A tryptophan on one of the target's helices is the landmark of this site, which also takes in a proline-bearing loop and several arginines. The target is a DUF4440 domain-containing protein from Pseudonocardiaceae, and the design is a 63-residue minibinder. Every structure and outcome here is computed, with no experiment to confirm it.

Target sequence: MDTDLLRQLNADIWHPFRLAYSKLDAAAFLELHAPELIRAGGPATQVSGFAEYSGQIEKWFTDLADRGSSVTISFRFVERIAANDLASERGIFQIVSRRADGDERTFYGRFHTYARRTDGRWRICSDYDTDERSATLEEEFLAAADVNDVEAFSAQVIARV

Starting binder: MTKEEVKETYKNITSPENKEYLEYFISYYLDTDLEDLTDKDVEGTLVSYDPDTDTLTIVFGVN

Folding the sequences together gives this model.
């Protein structure tokens, strides 16, 4: 595994992803996605393209900002595969939501993303998450590799095709 | 939908799994609780429950 590709994915996608959430910046968040995006996930398991997903993100961030709520997302990885201009990454996300009155809630979810590098920039072209509410998700998150631990995926047996 | 319609739907759900999912949806996607729900919170949301099939349907971000 070329860990330089994982560092690029962190710089182009995962770190800006977290930053856009913390700022409730829908434009910055949506810029991380390819216009050909296929999004599959909650609520109630939907499949949508870029335009529909953009509307959902814009509404969600606006509603949070209007309430004075804040949100932080963290990613940990079970598998990171990157070669040339293509990537497949899966793991567990943690969302911490804090209301203006200080009430804090934590949510976990399982994700799988596909990304493509075009003109030197990685963008998400497919994003899948479910409303899985398994009791083991927190434990799986804690055991998964931190986004900055790119060396967790450096040792692999590679088949040539 | 109104908050009263969502609360009535919740009361009518017979399965624990569907009650728990609706609570989760309100908490995670609507960023509130059932008891604090407002009509504004459910704007753009449709919630229905079919007791004959035990089916909860949620549409979020409707056009």
């Amino acid at each position: 595994m070329d860990t330089d590709l994982l560092r690029q994915l962190n710089a182009d996608i995962w770190h800006p992803f977290r930053l856009a959430y913390s700022k409730l910046d829908a434009a910055a968040f949506l810029e991380l996605h390819a216009p050909e995006l296929i999004r599959a996930g909650g609520p109630a398991t939907q499949v949508s393209g870029f335009a529909e997903y953009s509307g959902q993100i814009e509404k969600w961030f606006t509603d949070l900002a209007d309430r004075g709520s804040s949100v932080t997302i963290s990613f940990r990885f079970v598998e990171r595969i990157a070669a040339n201009d293509l990537a497949s990454e899966r793991g567990i996300f943690q969302i911490v939501s804090r209301r203006a009155d200080g009430d804090e809630r934590t949510f976990y979810g399982r994700f799988h993303t596909y990304a493509r590098r075009t003109d030197g920039r990685w963008r998400i072209c497919s994003d899948y998450d479910t409303d899985e509410r398994s009791a083991t998700l927190e434990e799986e998150f804690l055991a998964a590799a931190d986004v900055n631990d790119v060396e967790a995926f450096s040792a692999q047996v590679i088949a040539r095709v | 939908m109104t908050k009263e319609e969502v609360k009535e739907t919740y009361k009518n759900i017979t399965s624990p799994e569907n009650k728990e999912y609706l609570e989760y949806f309100i908490s995670y996607y609507l960023d509130t609780d059932l008891e604090d729900l407002t009509d504004k919170d459910v704007e753009g949301t449709l919630v229905s429950y079919d007791p004959d099939t035990d089916t909860l349907t949620i549409v979020f971000g409707v056009n």

At the start, the binder's second helix lies against target P43, F107 and D131, while the following loop meets target R67, R99 and R105. Every replacement is in the binder, and each variant is built on the running best.

Against the starting design, the V59L/F60Y variant wins on predicted affinity. Both positions are in the binder's second strand. V59 has no steady contact, whereas L59 rests against target Q46. F60 touches target P43, whereas Y60 lies against target Q56, K59 and W60 and hydrogen-bonds through its backbone to Q46. The strand seems better anchored, though neither replacement can take sole credit. Both carry forward.

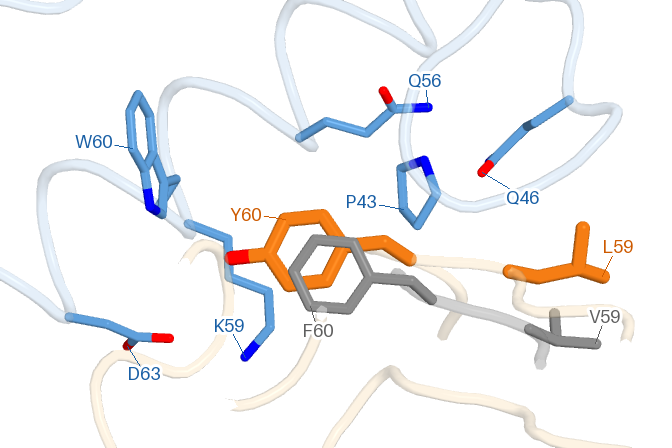
V59L/F60Y near target P43, Q46 and W60, with old side chains gray, new ones orange and target residues blue. Only one of the repeated predictions is pictured each time, with dashes for its possible hydrogen bonds; a bond that most other predictions lack is treated as absent in the text.

D31Y/Y60F in the binder greatly weakens predicted binding. In the loop, D31 contacts target L64 and R67, hydrogen-bonds to S69 and forms a salt bridge with R99. Tyrosine there trades charge for bulk, while Y60F removes a hydroxyl. The variant has no reliable modelled placement, so there are no new contacts to interpret.

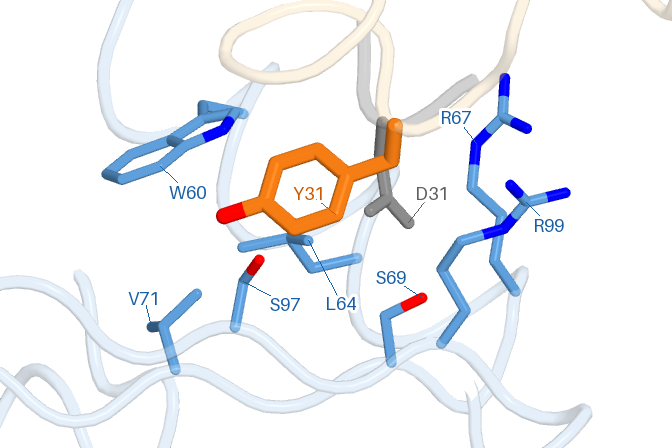
D31Y among target L64, R67, S69 and R99.

Let's talk about Y21R. It helps predicted binding. In the second helix, binder Y21 sits against target P43 and D131 and hydrogen-bonds to the backbone of G42 and A44. Arginine keeps that packing, bonds to the P43 backbone instead, and adds a salt bridge with D131. That charge pairing plausibly explains the gain, and R21 joins the running best.

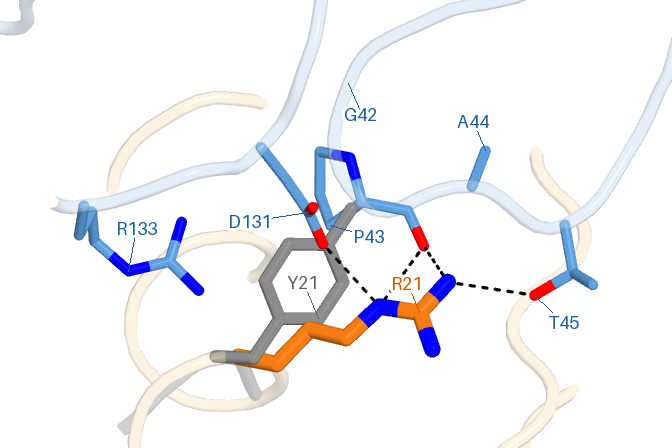
Y21R beside target P43, A44 and D131.

Binding-wise, the R21E/L30I/T32R variant is predicted to be badly impaired, and its position on the target is uncertain. Glutamate could repel target D131, the partner of binder R21, and arginine at binder 32 could repel target R99, which the T32 backbone bonds to. Neither effect is separated from L30I.

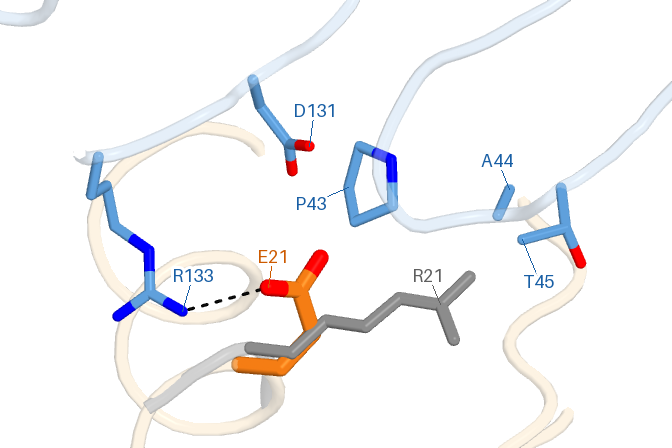
R21E with target P43, D131 and R133.

The predicted effect of S27F/T32Q/Y60H on binding is a large reduction. On the binder helix, F27 spreads across target S97, R99, D103, R105 and F107 but lacks serine's hydrogen bond to R105. Q32 loses the backbone bond to target R99, and H60 retains only the one to target Q46. The added aromatic surface apparently cannot offset these losses.

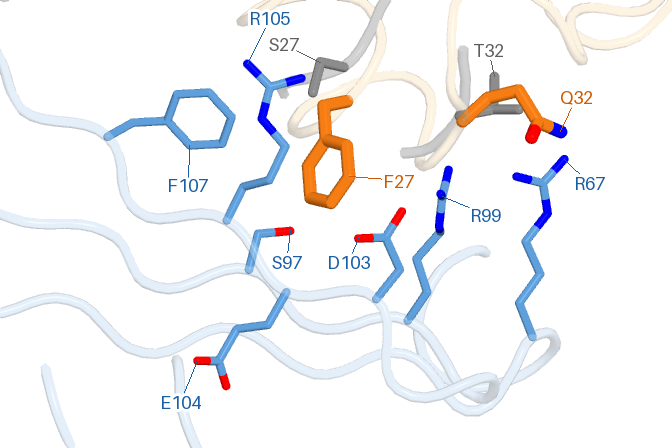
S27F/T32Q near target R99, R105 and F107.

Against the running best, the L59V/Y60L variant loses heavily on predicted affinity. Either residue at binder 59 only grazes target T45 and Q46. L60 reaches target A44 and Q56 but gives up tyrosine's packing against K59 and W60, plus its hydrogen bond to the W60 backbone. That makes Y60L the likelier cause.

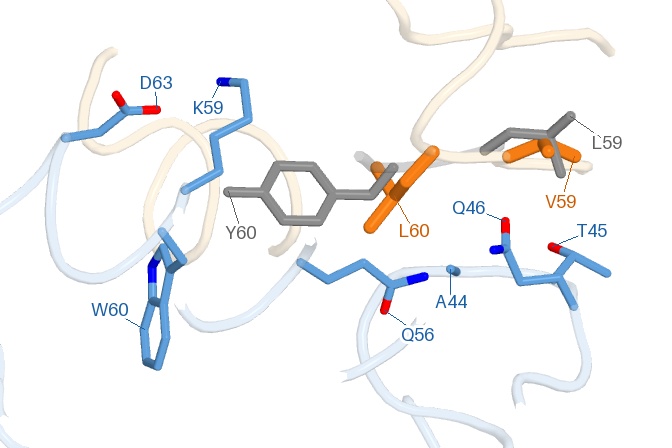
L59V/Y60L alongside target Q46, Q56 and W60.

L30Y, at the end of the binder's second helix, sharply weakens modelled binding. Both residues hold target R67 through a backbone hydrogen bond. Elsewhere, binder R21 loses packing against target P43 and D131, and binder D31 against target R67. The larger ring may shift the helix, but its own contacts don't explain the drop.

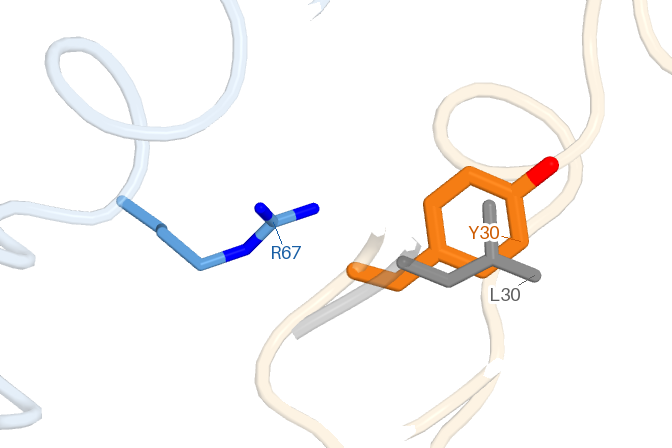
L30Y next to target R67.

Let's take S27E/D31W/G61E. It hurts predicted binding severely, leaving no dependable bound arrangement. Before the change, S27 hydrogen-bonds to target R105, D31 pairs with target R99, and G61, just past the second strand, brushes target Q56 and K59. A bulky tryptophan in aspartate's polar niche is a reasonable suspect, though not an isolated one.

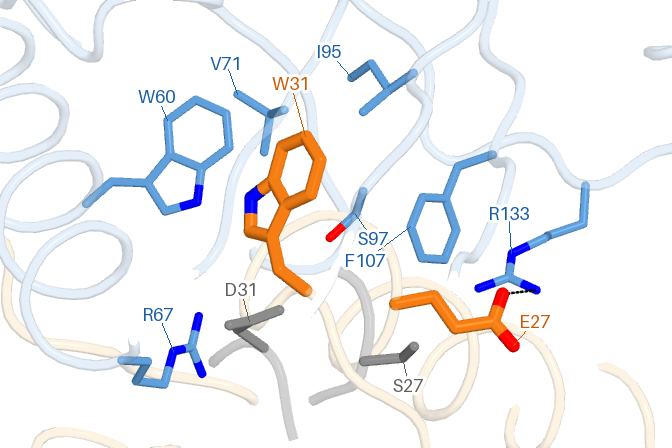
S27E/D31W with target R67, S97 and F107.

In binding terms, the L59A/Y60E variant is computed to be strongly impaired. A59, like leucine, makes only glancing contact. E60 keeps the backbone bond to target Q46 but none of the ring's contacts with Q56, K59 and W60. A carboxylate is probably a poor substitute on that surface.

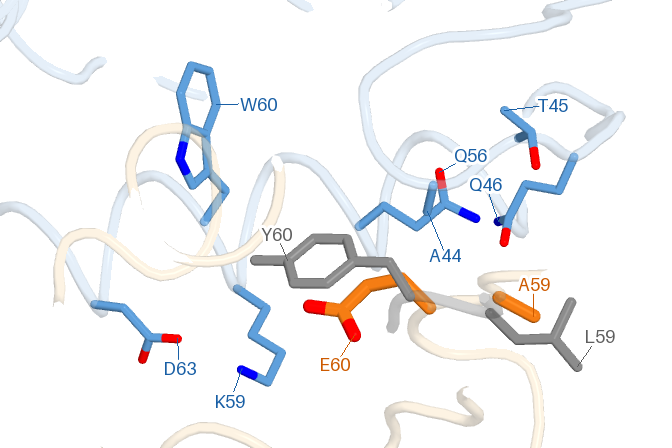
L59A/Y60E near target Q46, K59 and W60.

The predicted effect of Y24M/S27D/Y29K, judged against the running best, is an improvement. All three lie in the second helix. M24 keeps tyrosine's contact with target F107 and exchanges P43 and R133 for E132. K29 leans on target W60, where Y29 touches P43. D27 goes beyond serine's hydrogen bond to form salt bridges with target R99 and R105, and binder D31 now pairs with R105 too.

Matching those arginines with acids is an appealing explanation, but the credit belongs to the set. All three carry forward, even though binder R21 loses its salt bridge to target D131.

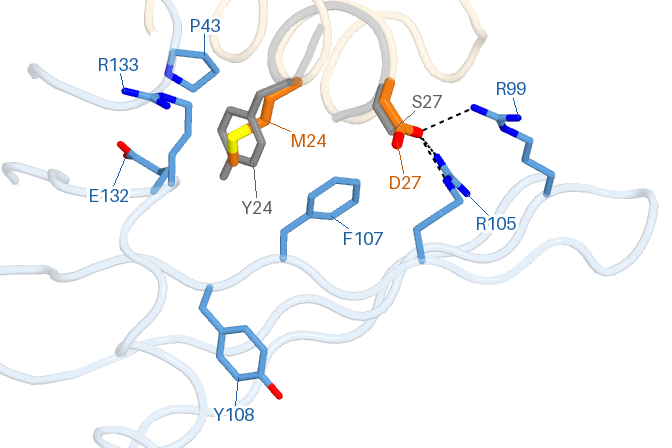
Y24M/S27D among target R99, R105, F107 and E132.

Against the running best, the R21M variant roughly ties on predicted affinity. Arginine's hydrogen bonds to target T45 and the P43 backbone give way to methionine packing against P43 and R133. With the salt bridge already gone, nonpolar contact seems a fair exchange. The running best keeps R21.

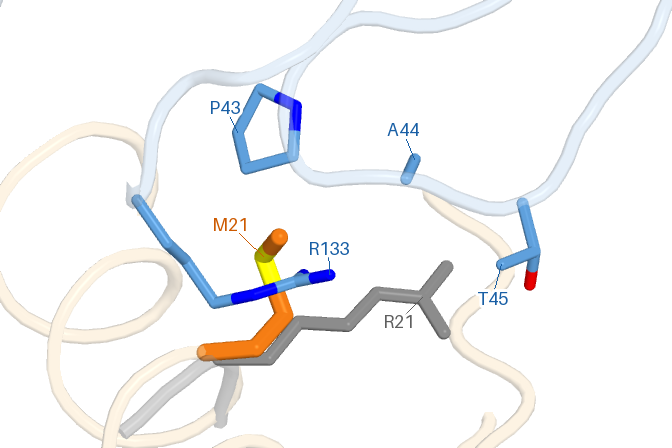
R21M beside target P43, T45 and R133.

Y60H in the binder greatly weakens predicted binding. Histidine preserves the backbone bond to target Q46 but loses the contacts with Q56, K59 and W60, and binder I58 drops a hydrogen bond to target T45. Since this replacement stands alone, it suggests that a smaller, more polar ring cannot do tyrosine's job.

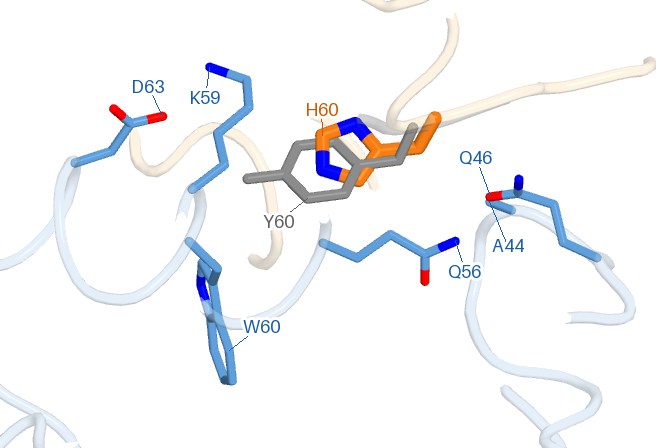
Y60H with target Q46, Q56, K59 and W60.

Let's look at E20Q/D27W/L30Q. It is expected to hurt binding badly. On the helix, Q20 still touches target R133 but loses glutamate's salt bridge. W27 covers a broad patch and hydrogen-bonds to target D103, at the cost of the bridges to R99 and R105. Q30 keeps the backbone bond to target R67. Lost charge pairing probably outweighs the extra surface.

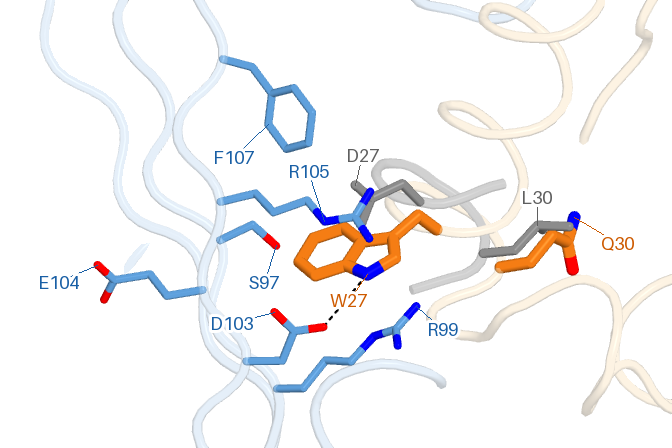
D27W/L30Q near target R99, D103 and R105.

Binding-wise, the D27N/L30F/D31L variant is severely impaired in the prediction, which cannot place it with any certainty. Both aspartates that pair with target R99 and R105 become neutral, which could be enough, although the ring at binder 30 may also contribute.

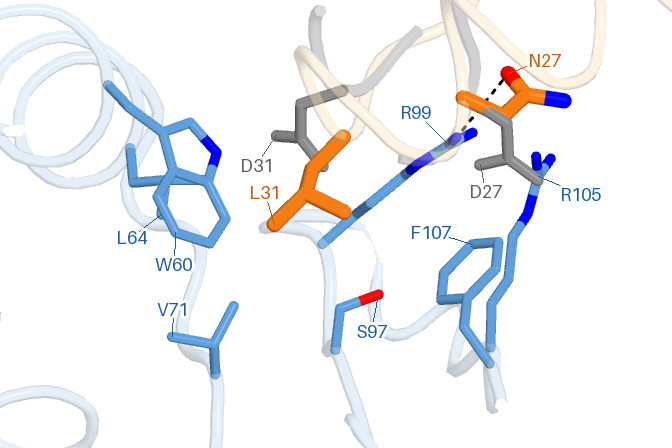
D27N/D31L among target L64, R99 and R105.

The computed effect of D31Q/Y60L on binding is a steep reduction, again without a trustworthy complex. Glutamine can hydrogen-bond but lacks aspartate's charge for target R99 and R105, and leucine lacks the ring that meets target W60. Either loss could be responsible.

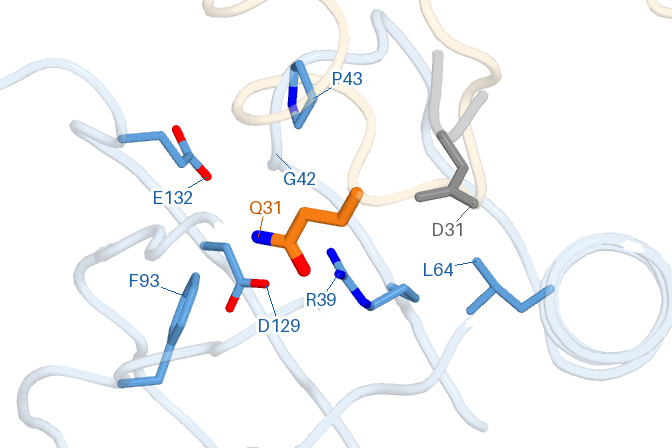
D31Q, with the variant laid onto the earlier design's pose, shown with target R39, P43 and L64.

Against the running best, the Y60S variant loses on predicted affinity. Serine keeps only the backbone bond to target Q46, and binder I58 loses its hydrogen bonds to target T45. The missing ring is the likely cost. Binder V62 picks up contact with target K59, but the contacts don't clearly explain why serine fares less badly than histidine.

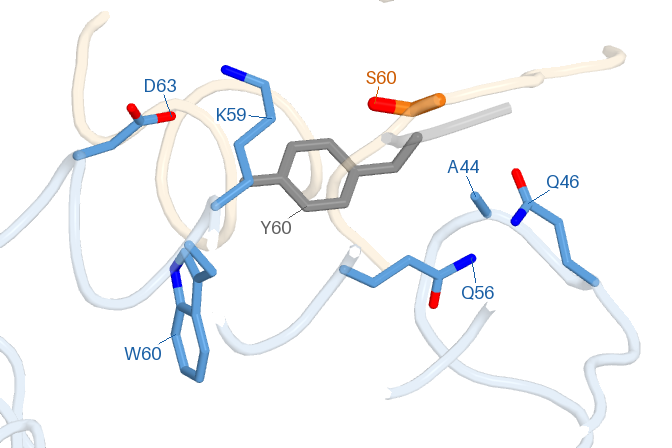
Y60S alongside target Q46, Q56, K59 and W60.

E17L/G61P in the binder strongly weakens predicted binding. In the helix, E17 skims target R133, while L17 has no steady partner. P61 presses against target G55, Q56 and K59 more than glycine does. Neighbouring binder Y60 gains a hydrogen bond to target D63 but loses its Q56 packing and its bond to the W60 backbone. Rigid proline may be displacing the tyrosine, though it is not tested alone.

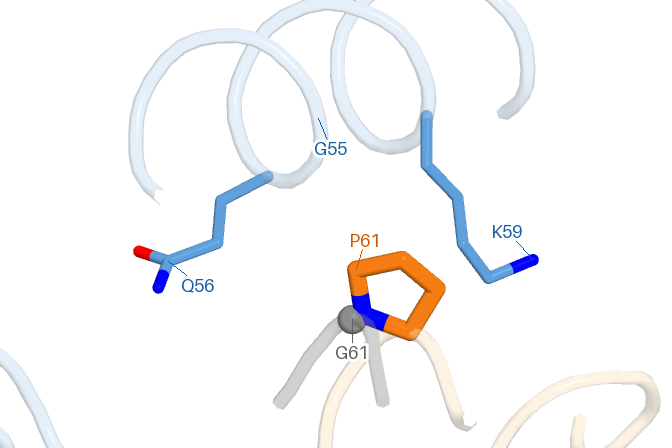
G61P beside target G55, Q56 and K59.

The best design overall carries Y21R/Y24M/S27D/Y29K/V59L/F60Y. It is predicted to bind far better than the start, and its interface is modelled with confidence.

Final binder: MTKEEVKETYKNITSPENKERLEMFIDYKLDTDLEDLTDKDVEGTLVSYDPDTDTLTILYGVN

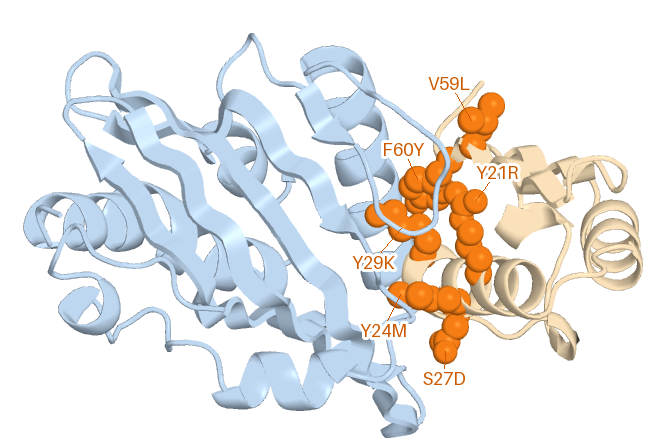
The final complex, with the target pale blue, the binder pale orange and side chains that differ from the start as orange spheres.

For this target, the predictions favor small acidic side chains at binder 27 and 31, facing target R99 and R105, although that evidence comes from combined replacements. They also favor tyrosine at binder 60, lying against target Q56, K59 and W60 while the strand's backbone bonds to T45 and Q46. Binder M24, F25 and Y28 supply nonpolar packing around target P43, I95 and F107, and binder 21 accepts arginine or methionine in the final setting.

The predictions argue against smaller residues at binder 60 and against tyrosine in place of L30. With less certainty, they also disfavor large aromatics at binder 27, any loss of charge at 31, and proline at 61.